# Minibinder mutations against Bacillaceae methylmalonyl-CoA epimerase

The target was methylmalonyl-CoA epimerase from Bacillaceae.

Target sequence: MENKVDHIGIAVHSIEKALSFYIDVLKLDLLGFEEVTIQQVKVAFLHAGNTKIELLEPTSQDSPIAKFLAKKGEGIHHIAFGVKNIESRLQEIKELGLPLIDEKPRQGAADMEIAFIHPKAANNVLIELCEKKRGER

Starting binder sequence: MDIKMSASVDKNGEMTAEVEVLGKKFTVDSKGLTYLIHKTAFEVSKIKGKPITKKQLEDLKNLVKEFRKKKFTDETLEEMAEKLKKIVLQ

Backbone model:
């Protein structure tokens, strides 16, 4: 899944309260849930045509999502693009002089490696690059 | 295939579903029925290796709507667990 929107992450206070709009009103299919302990978030995945919606609920005040909610309230947290060779793509961005939040990939939801580009590079939108890597020997 | 499933609520309103399926056990804790019911169903689906169907998704939504109108007691949660078990065995 190259150079396509992989998902849109939406920060919410409660998946329990938010979920009905997407499944009952927008009639999106729920794909499942994940708890990402390192990031201190619960995630609900919804199918949205050729992309996904990720509802992001913090599990603690230390979560990046909790900090986002405190400053901005509920709303779109990031847009994620699927890439191949995320390390090479990050090096290219660095060589262009664009600011990165993550200079190296880290573990994200759905068995993805992820890295955030600083919003100043992209019209104040938090952009994630993501790549699903299989364990090579 | 046999599934063992029960649900209860504590004095703080925290609900717990306890499930055993194919020799694997898990629990789901939630203060709300939407997460409790859907998360439990998706965990069973994962263990069974069978995706949740559109019919099952619709039945899960209807189960949430039915039980949202009821008081959260051990008796009503056991009734919900029996219906949830039937949905996930489809």

Structures and outcomes were computed rather than measured, with each effect resting on a prediction model's score for the interface.

## F42H

The F42H mutant, altered in the binder's first helix, scored about the same as the starting design. Phe42 had rested against target Leu30, Leu31, Gly32 and Phe33. Histidine kept these contacts and added a hydrogen bond to the Leu30 backbone. The pose also shifted, with binder Thr34 leaving target Glu16 for Ser20, Ile23 and Asp24. These changes brought no net benefit, and the starting design remained the template for further mutations.

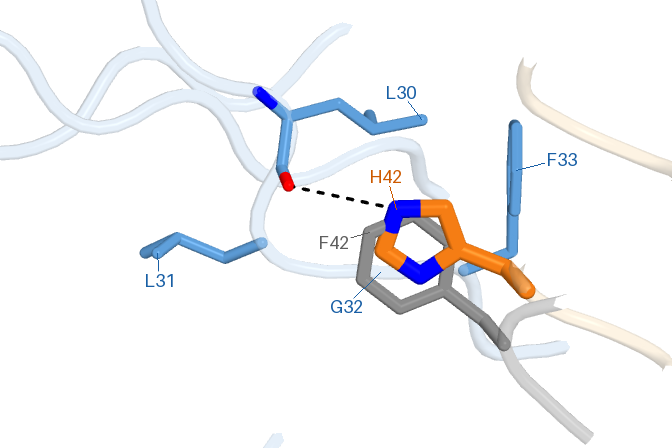
F42H beside target Leu30, Leu31, Gly32 and Phe33, with the old side chain in gray, the new one in orange and target residues in blue. In every panel, a dashed line is a polar contact in that particular model; the text goes by what most predictions agree on, which may be fewer bonds.

## Y35S

Y35S was predicted to destabilize the complex severely. Tyr35, in the first helix, had lain against target Phe33 and made a backbone hydrogen bond to target Glu16. The mutant could not be placed reliably on the target, so its contacts were unknown. Serine probably offered too little surface to replace the aromatic ring.

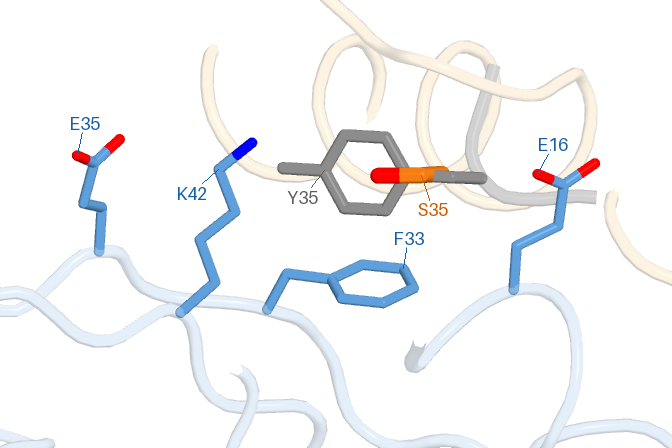
Y35S with target Glu16, Phe33, Glu35 and Lys42.

## L57N

Predicted affinity was much higher with L57N, and this mutant became the template. Leu57, in the second helix, had leaned on target Asp29. Asparagine preserved that contact and added a hydrogen bond to the backbone of target Leu30. Its short amide apparently suited an exposed backbone group that leucine could not satisfy.

The contacts around target Glu16 changed too, as binder Ser30 and the Lys31 backbone took over hydrogen bonding from Leu33 and Thr34. This rearrangement may have contributed to the gain.

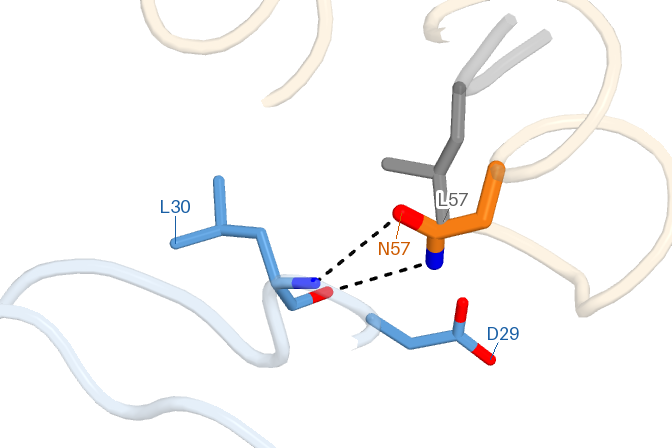
L57N beside target Asp29 and Leu30.

## N57R

N57R was far inferior to the new template by the score. Arginine formed a salt bridge with target Asp29 but gave up the hydrogen bond to the Leu30 backbone. Target Glu16 also returned from binder Ser30 and Lys31 to Leu33 and Thr34. Both leucine and arginine lacked the backbone bond, suggesting that it mattered more here than charge pairing. Asn57 was kept.

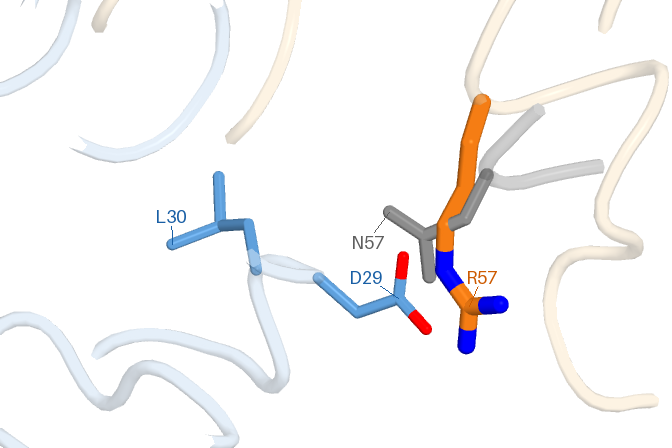
N57R beside target Asp29 and Leu30.

## Y35N

With Y35N, predicted affinity fell far below that of the template. Tyr35 had contacted target Glu16 and Phe33. Asparagine hydrogen-bonded to the Glu16 backbone and touched Glu16 and Leu19, but no longer reached Phe33. Binder Ser30 also lost its packing against target Glu16. As with serine, removing the ring appeared costly, and a new polar bond did not compensate.

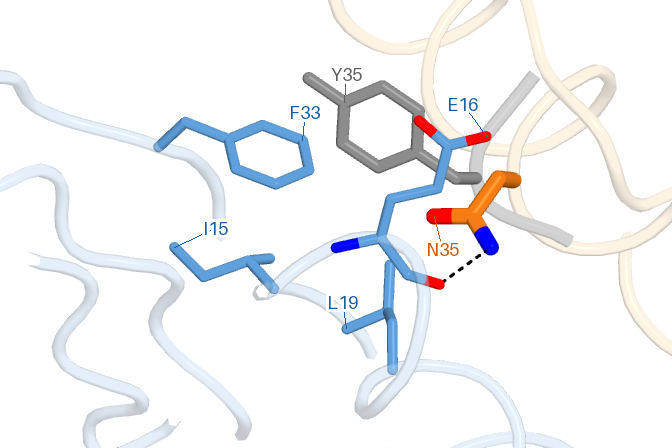
Y35N among target Ile15, Glu16, Leu19 and Phe33.

## F42L

The F42L mutation was predicted to destabilize the complex. In this template, Phe42 lay over target Gly32 and Phe33. Leucine touched these as well as Leu30 and Leu31, but the hydrogen bond from binder Asn57 to the target Leu30 backbone disappeared. A branched side chain may have fitted this stretch less well than a flat ring, disturbing the nearby bond despite its wider contacts.

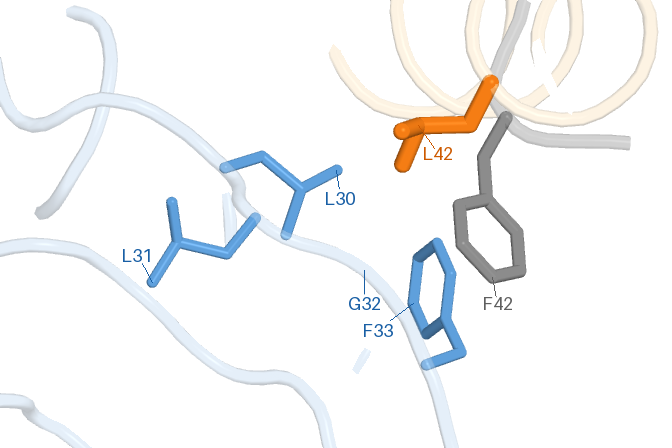
F42L against target Leu30, Leu31, Gly32 and Phe33.

## F42H with L57N

Repeated on the template carrying L57N, F42H left predicted affinity essentially unchanged. Histidine retained the contacts of Phe42 with target Gly32 and Phe33, extended them to Leu30 and Leu31, and hydrogen-bonded to the Leu30 backbone. Unlike leucine, it preserved the bond made by binder Asn57. Another flat ring thus seemed acceptable, although Phe42 stayed in the template.

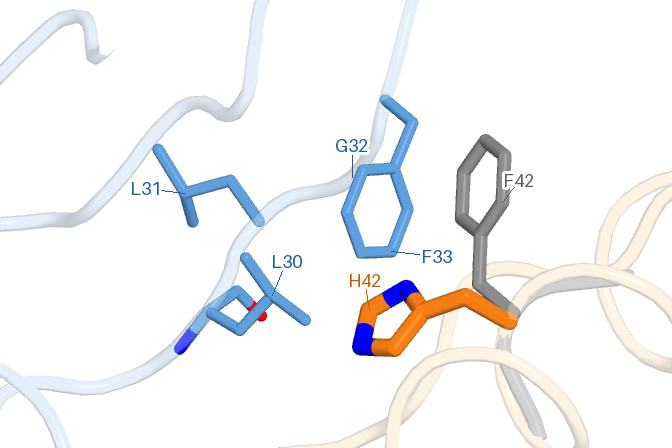
F42H against target Leu30, Leu31, Gly32 and Phe33.

## K61N

K61N lowered predicted affinity sharply. From the second helix, Lys61 had lain along target Ile23 and Asp29, donated hydrogen bonds to the backbones of Lys27 and Leu28, and formed a salt bridge with Asp29. Asparagine only grazed Ile23, presumably lacking the length and charge to engage this target loop.

Binder Ser30 and Lys31 also lost their hold on target Glu16. Binder Val28 and Asp29 met it instead, which brought two negative charges close together.

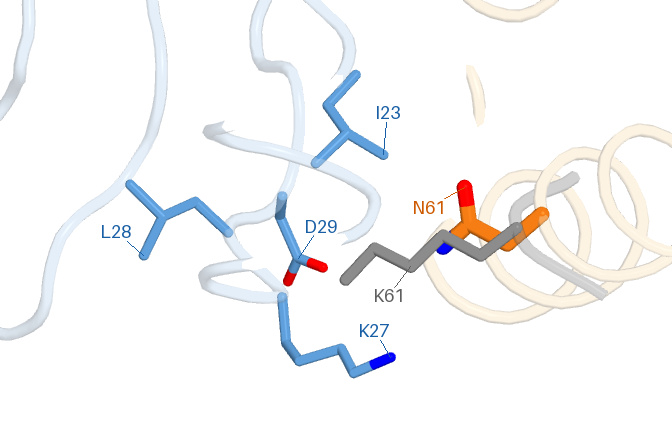
K61N with target Ile23, Lys27, Leu28 and Asp29.

## R68E

A large destabilization of the complex was predicted for R68E. Arg68, farther along the second helix, had formed a salt bridge with target Asp24, whereas glutamate found no lasting partner. The mutation both removed an attraction and put a negative charge near an acidic residue. This mutant alone could not distinguish the two effects.

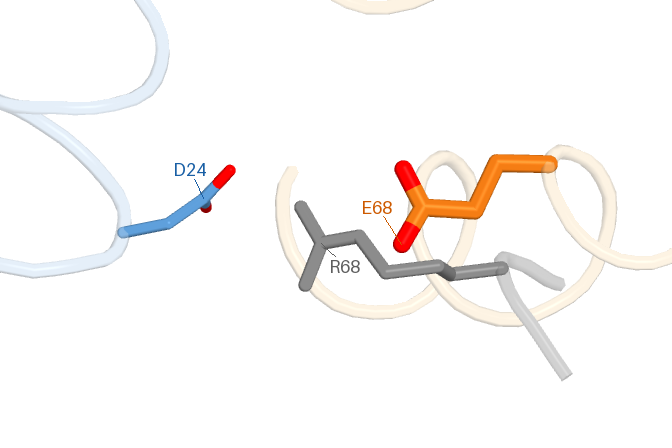
R68E and target Asp24.

## Y35H

By the score, Y35H was inferior to the template. Histidine maintained the contacts of Tyr35 with target Glu16 and Phe33 and added Leu19. However, binder Asn57 lost its bond to the target Leu30 backbone, and binder Lys65 came near the similarly charged target Lys27. The penalty was smaller than with serine or asparagine, consistent with a small aromatic ring partly replacing a large one.

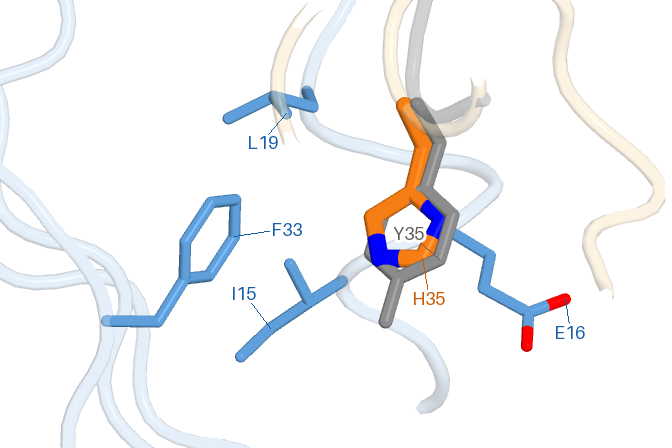
Y35H among target Ile15, Glu16, Leu19 and Phe33.

## R68N

The R68N mutant was level with the template by the score and was not carried forward. Asparagine lost the salt bridge to target Asp24 and made no persistent contact, while binder Thr34 gained one with target Leu19. The bridge therefore appeared dispensable, and the earlier penalty for glutamate more likely came from introducing a negative charge.

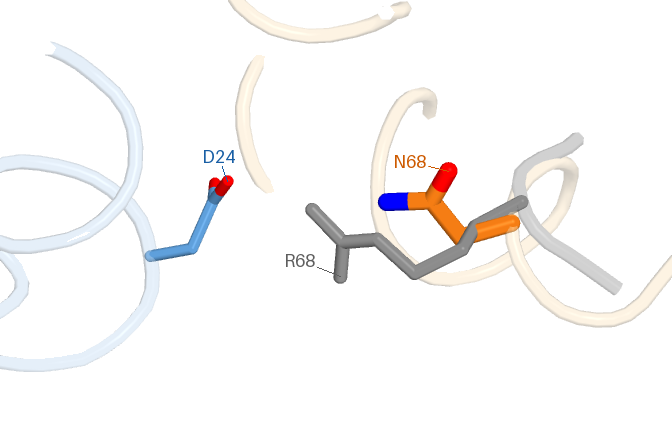
R68N and target Asp24.

## H38W

H38W was predicted to destabilize the complex strongly. His38, in the first helix, had sat against target Ile23, while tryptophan contacted Leu30 and Phe33 instead. Target Glu16 switched from binder Ser30 and Lys31 back to Leu33 and Thr34, as it had with N57R. Although tryptophan found hydrophobic partners, its bulk may have prevented the helix from seating as before.

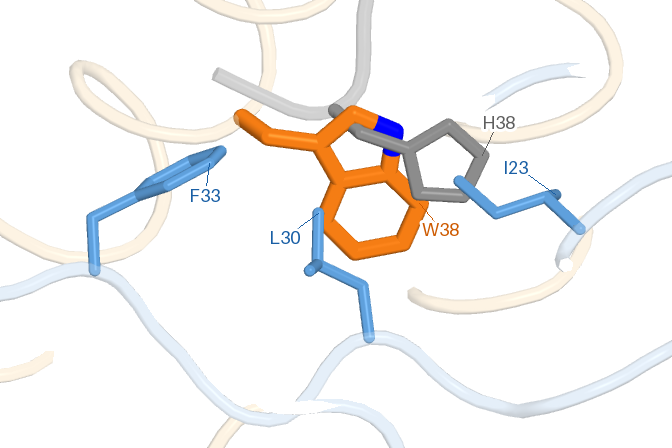
H38W with target Ile23, Leu30 and Phe33.

## V64R

Predicted affinity was much lower for V64R. Val64, in the second helix, had only brushed target Asp24, and arginine formed a salt bridge with it. Binder Thr34 and His38 gained contacts with target Leu19 and Phe33, respectively, but Thr34 lost target Ser20 and binder Ser30 lost target Glu16. Accommodating a long side chain near an aspartate already paired with binder Arg68 may have cost more than the new bridge supplied.

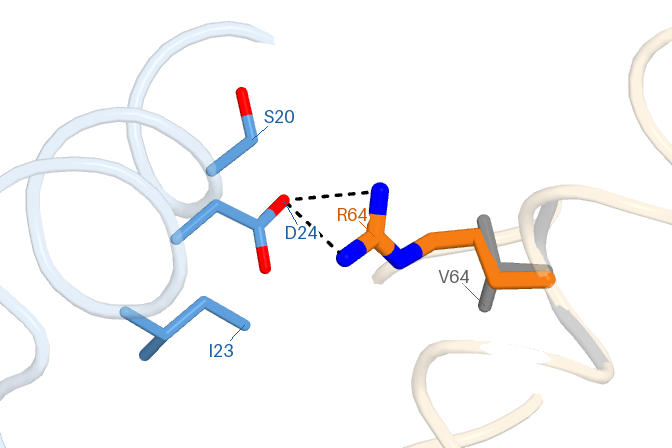
V64R near target Ser20, Ile23 and Asp24, with the old binder superimposed on the new pose.

## G32E

G32E was predicted to stabilize the complex and joined L57N in the template. Binder Gly32, in the loop before the first helix, had scarcely reached target Glu16. Glutamate lay against both Glu16 and Lys17 of the target. The added side-chain surface probably helped. The positive charge of Lys17 may also have made an acid tolerable beside Glu16, although no salt bridge was seen.

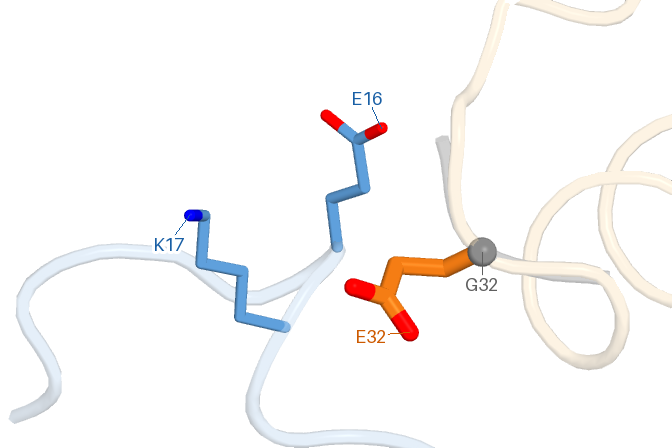
G32E beside target Glu16 and Lys17.

## F42R

F42R gave lower predicted affinity than the updated template. Phe42 had covered target Gly32 and Phe33. Arginine contacted Leu30, Leu31 and Phe33 and hydrogen-bonded to the backbones of both leucines, but left Gly32.

Elsewhere, binder His38 gained target Leu30, binder Asn57 exchanged packing for a hydrogen bond with target Asp29, and binder Arg68 lost its salt bridge. Taken with leucine and histidine, the result suggested that an aromatic ring mattered more at position 42 than extra hydrogen bonds.

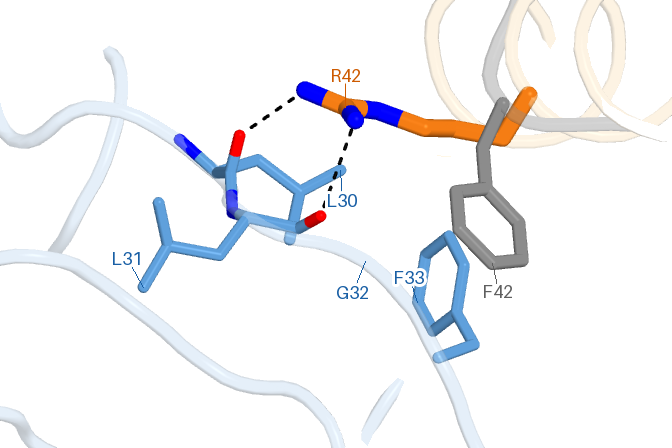
F42R against target Leu30, Leu31, Gly32 and Phe33.

## D29N

D29N made no appreciable difference to predicted affinity, and the template was retained. Binder Asp29, in the third strand, had only marginal contact with target Glu16, as did the asparagine replacing it. Binder Lys65 also approached the like charge of target Lys27. Removing a negative charge so weakly engaged with the target apparently offered little.

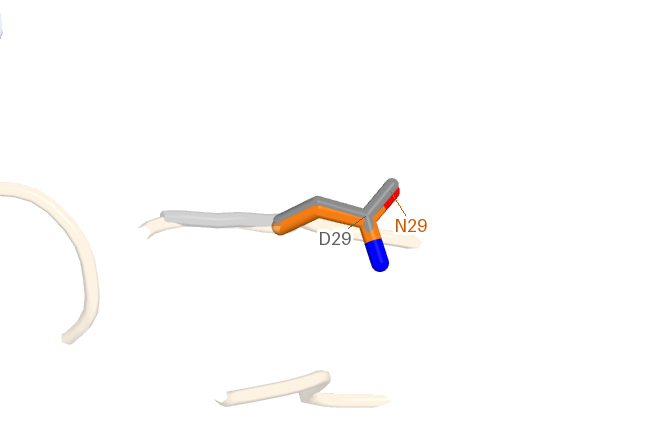
D29N in the binder, with no target residue near enough to be drawn.

## F72R

The F72R mutant was superior by the score and became the template. Neither phenylalanine nor arginine at this loop position made a sustained contact with the target. Elsewhere, binder His38 gained target Leu30, and binder Phe42 gained target Leu30 and Leu31. The benefit may have come indirectly through this added packing, but the contacts did not explain how the mutation produced it.

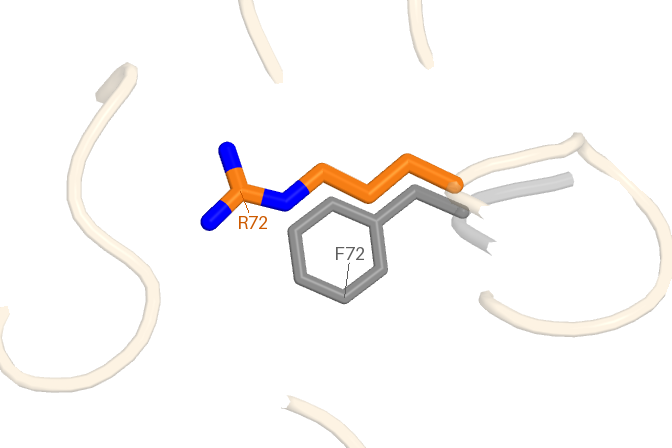
F72R in the binder, with no target residue close enough to show.

## D29Q

With D29Q, predicted affinity stayed about the same, so binder Asp29 was kept. Glutamine, though longer than aspartate, still only skimmed target Glu16. Together with D29N, this suggested that the interface was largely indifferent to an acid or an amide at this position.

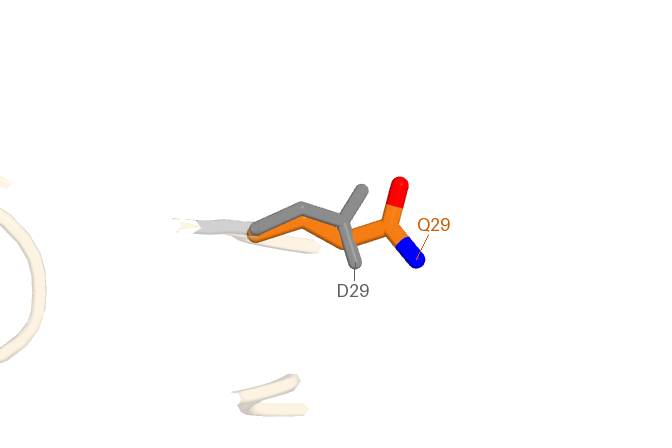
D29Q in the binder, with no target residue within drawing range.

## The design with G32E, L57N and F72R

The best design carried G32E, L57N and F72R. Its predicted affinity was much higher than that of the starting design, and its interface was modelled with confidence.

Final binder sequence: MDIKMSASVDKNGEMTAEVEVLGKKFTVDSKELTYLIHKTAFEVSKIKGKPITKKQNEDLKNLVKEFRKKKRTDETLEEMAEKLKKIVLQ

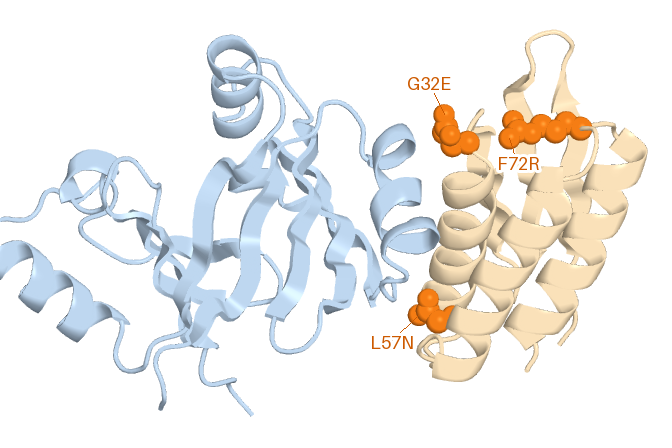
The whole final complex, with the target in pale blue, the binder in pale orange and the side chains that differ from the start as orange spheres.

## What the predictions favored

The predictions favored aromatic rings from the binder's first helix against the target stretch from Leu30 to Phe33. Tyrosine was the best residue tried at binder position 35, while phenylalanine and histidine served about equally at 42. His38, against target Ile23 and Leu30, was much preferred to the bulkier tryptophan.

On the second helix, the favored side chains were polar ones that reached the target's backbone: a short amide at 57 for target Leu30, and a long, positive lysine at 61 for target Lys27 and Leu28. Binder Lys61 and the untested Lys54 also paired with target Asp29. At the target helix, binder Ser30 and Lys31 held Glu16, and glutamate at binder position 32 added contact with target Glu16 and Lys17. Arginine was preferred to phenylalanine at binder position 72, outside the direct interface.

The binder changes to avoid, by these predictions, were shrinking Tyr35 or Lys61, removing the ring at 42, placing tryptophan at 38 or arginine at 57 or 64, and putting an acid at 68, where a neutral amide was tolerated. A new salt bridge or hydrogen bond often failed to raise predicted affinity when it came at the expense of existing packing or backbone bonds.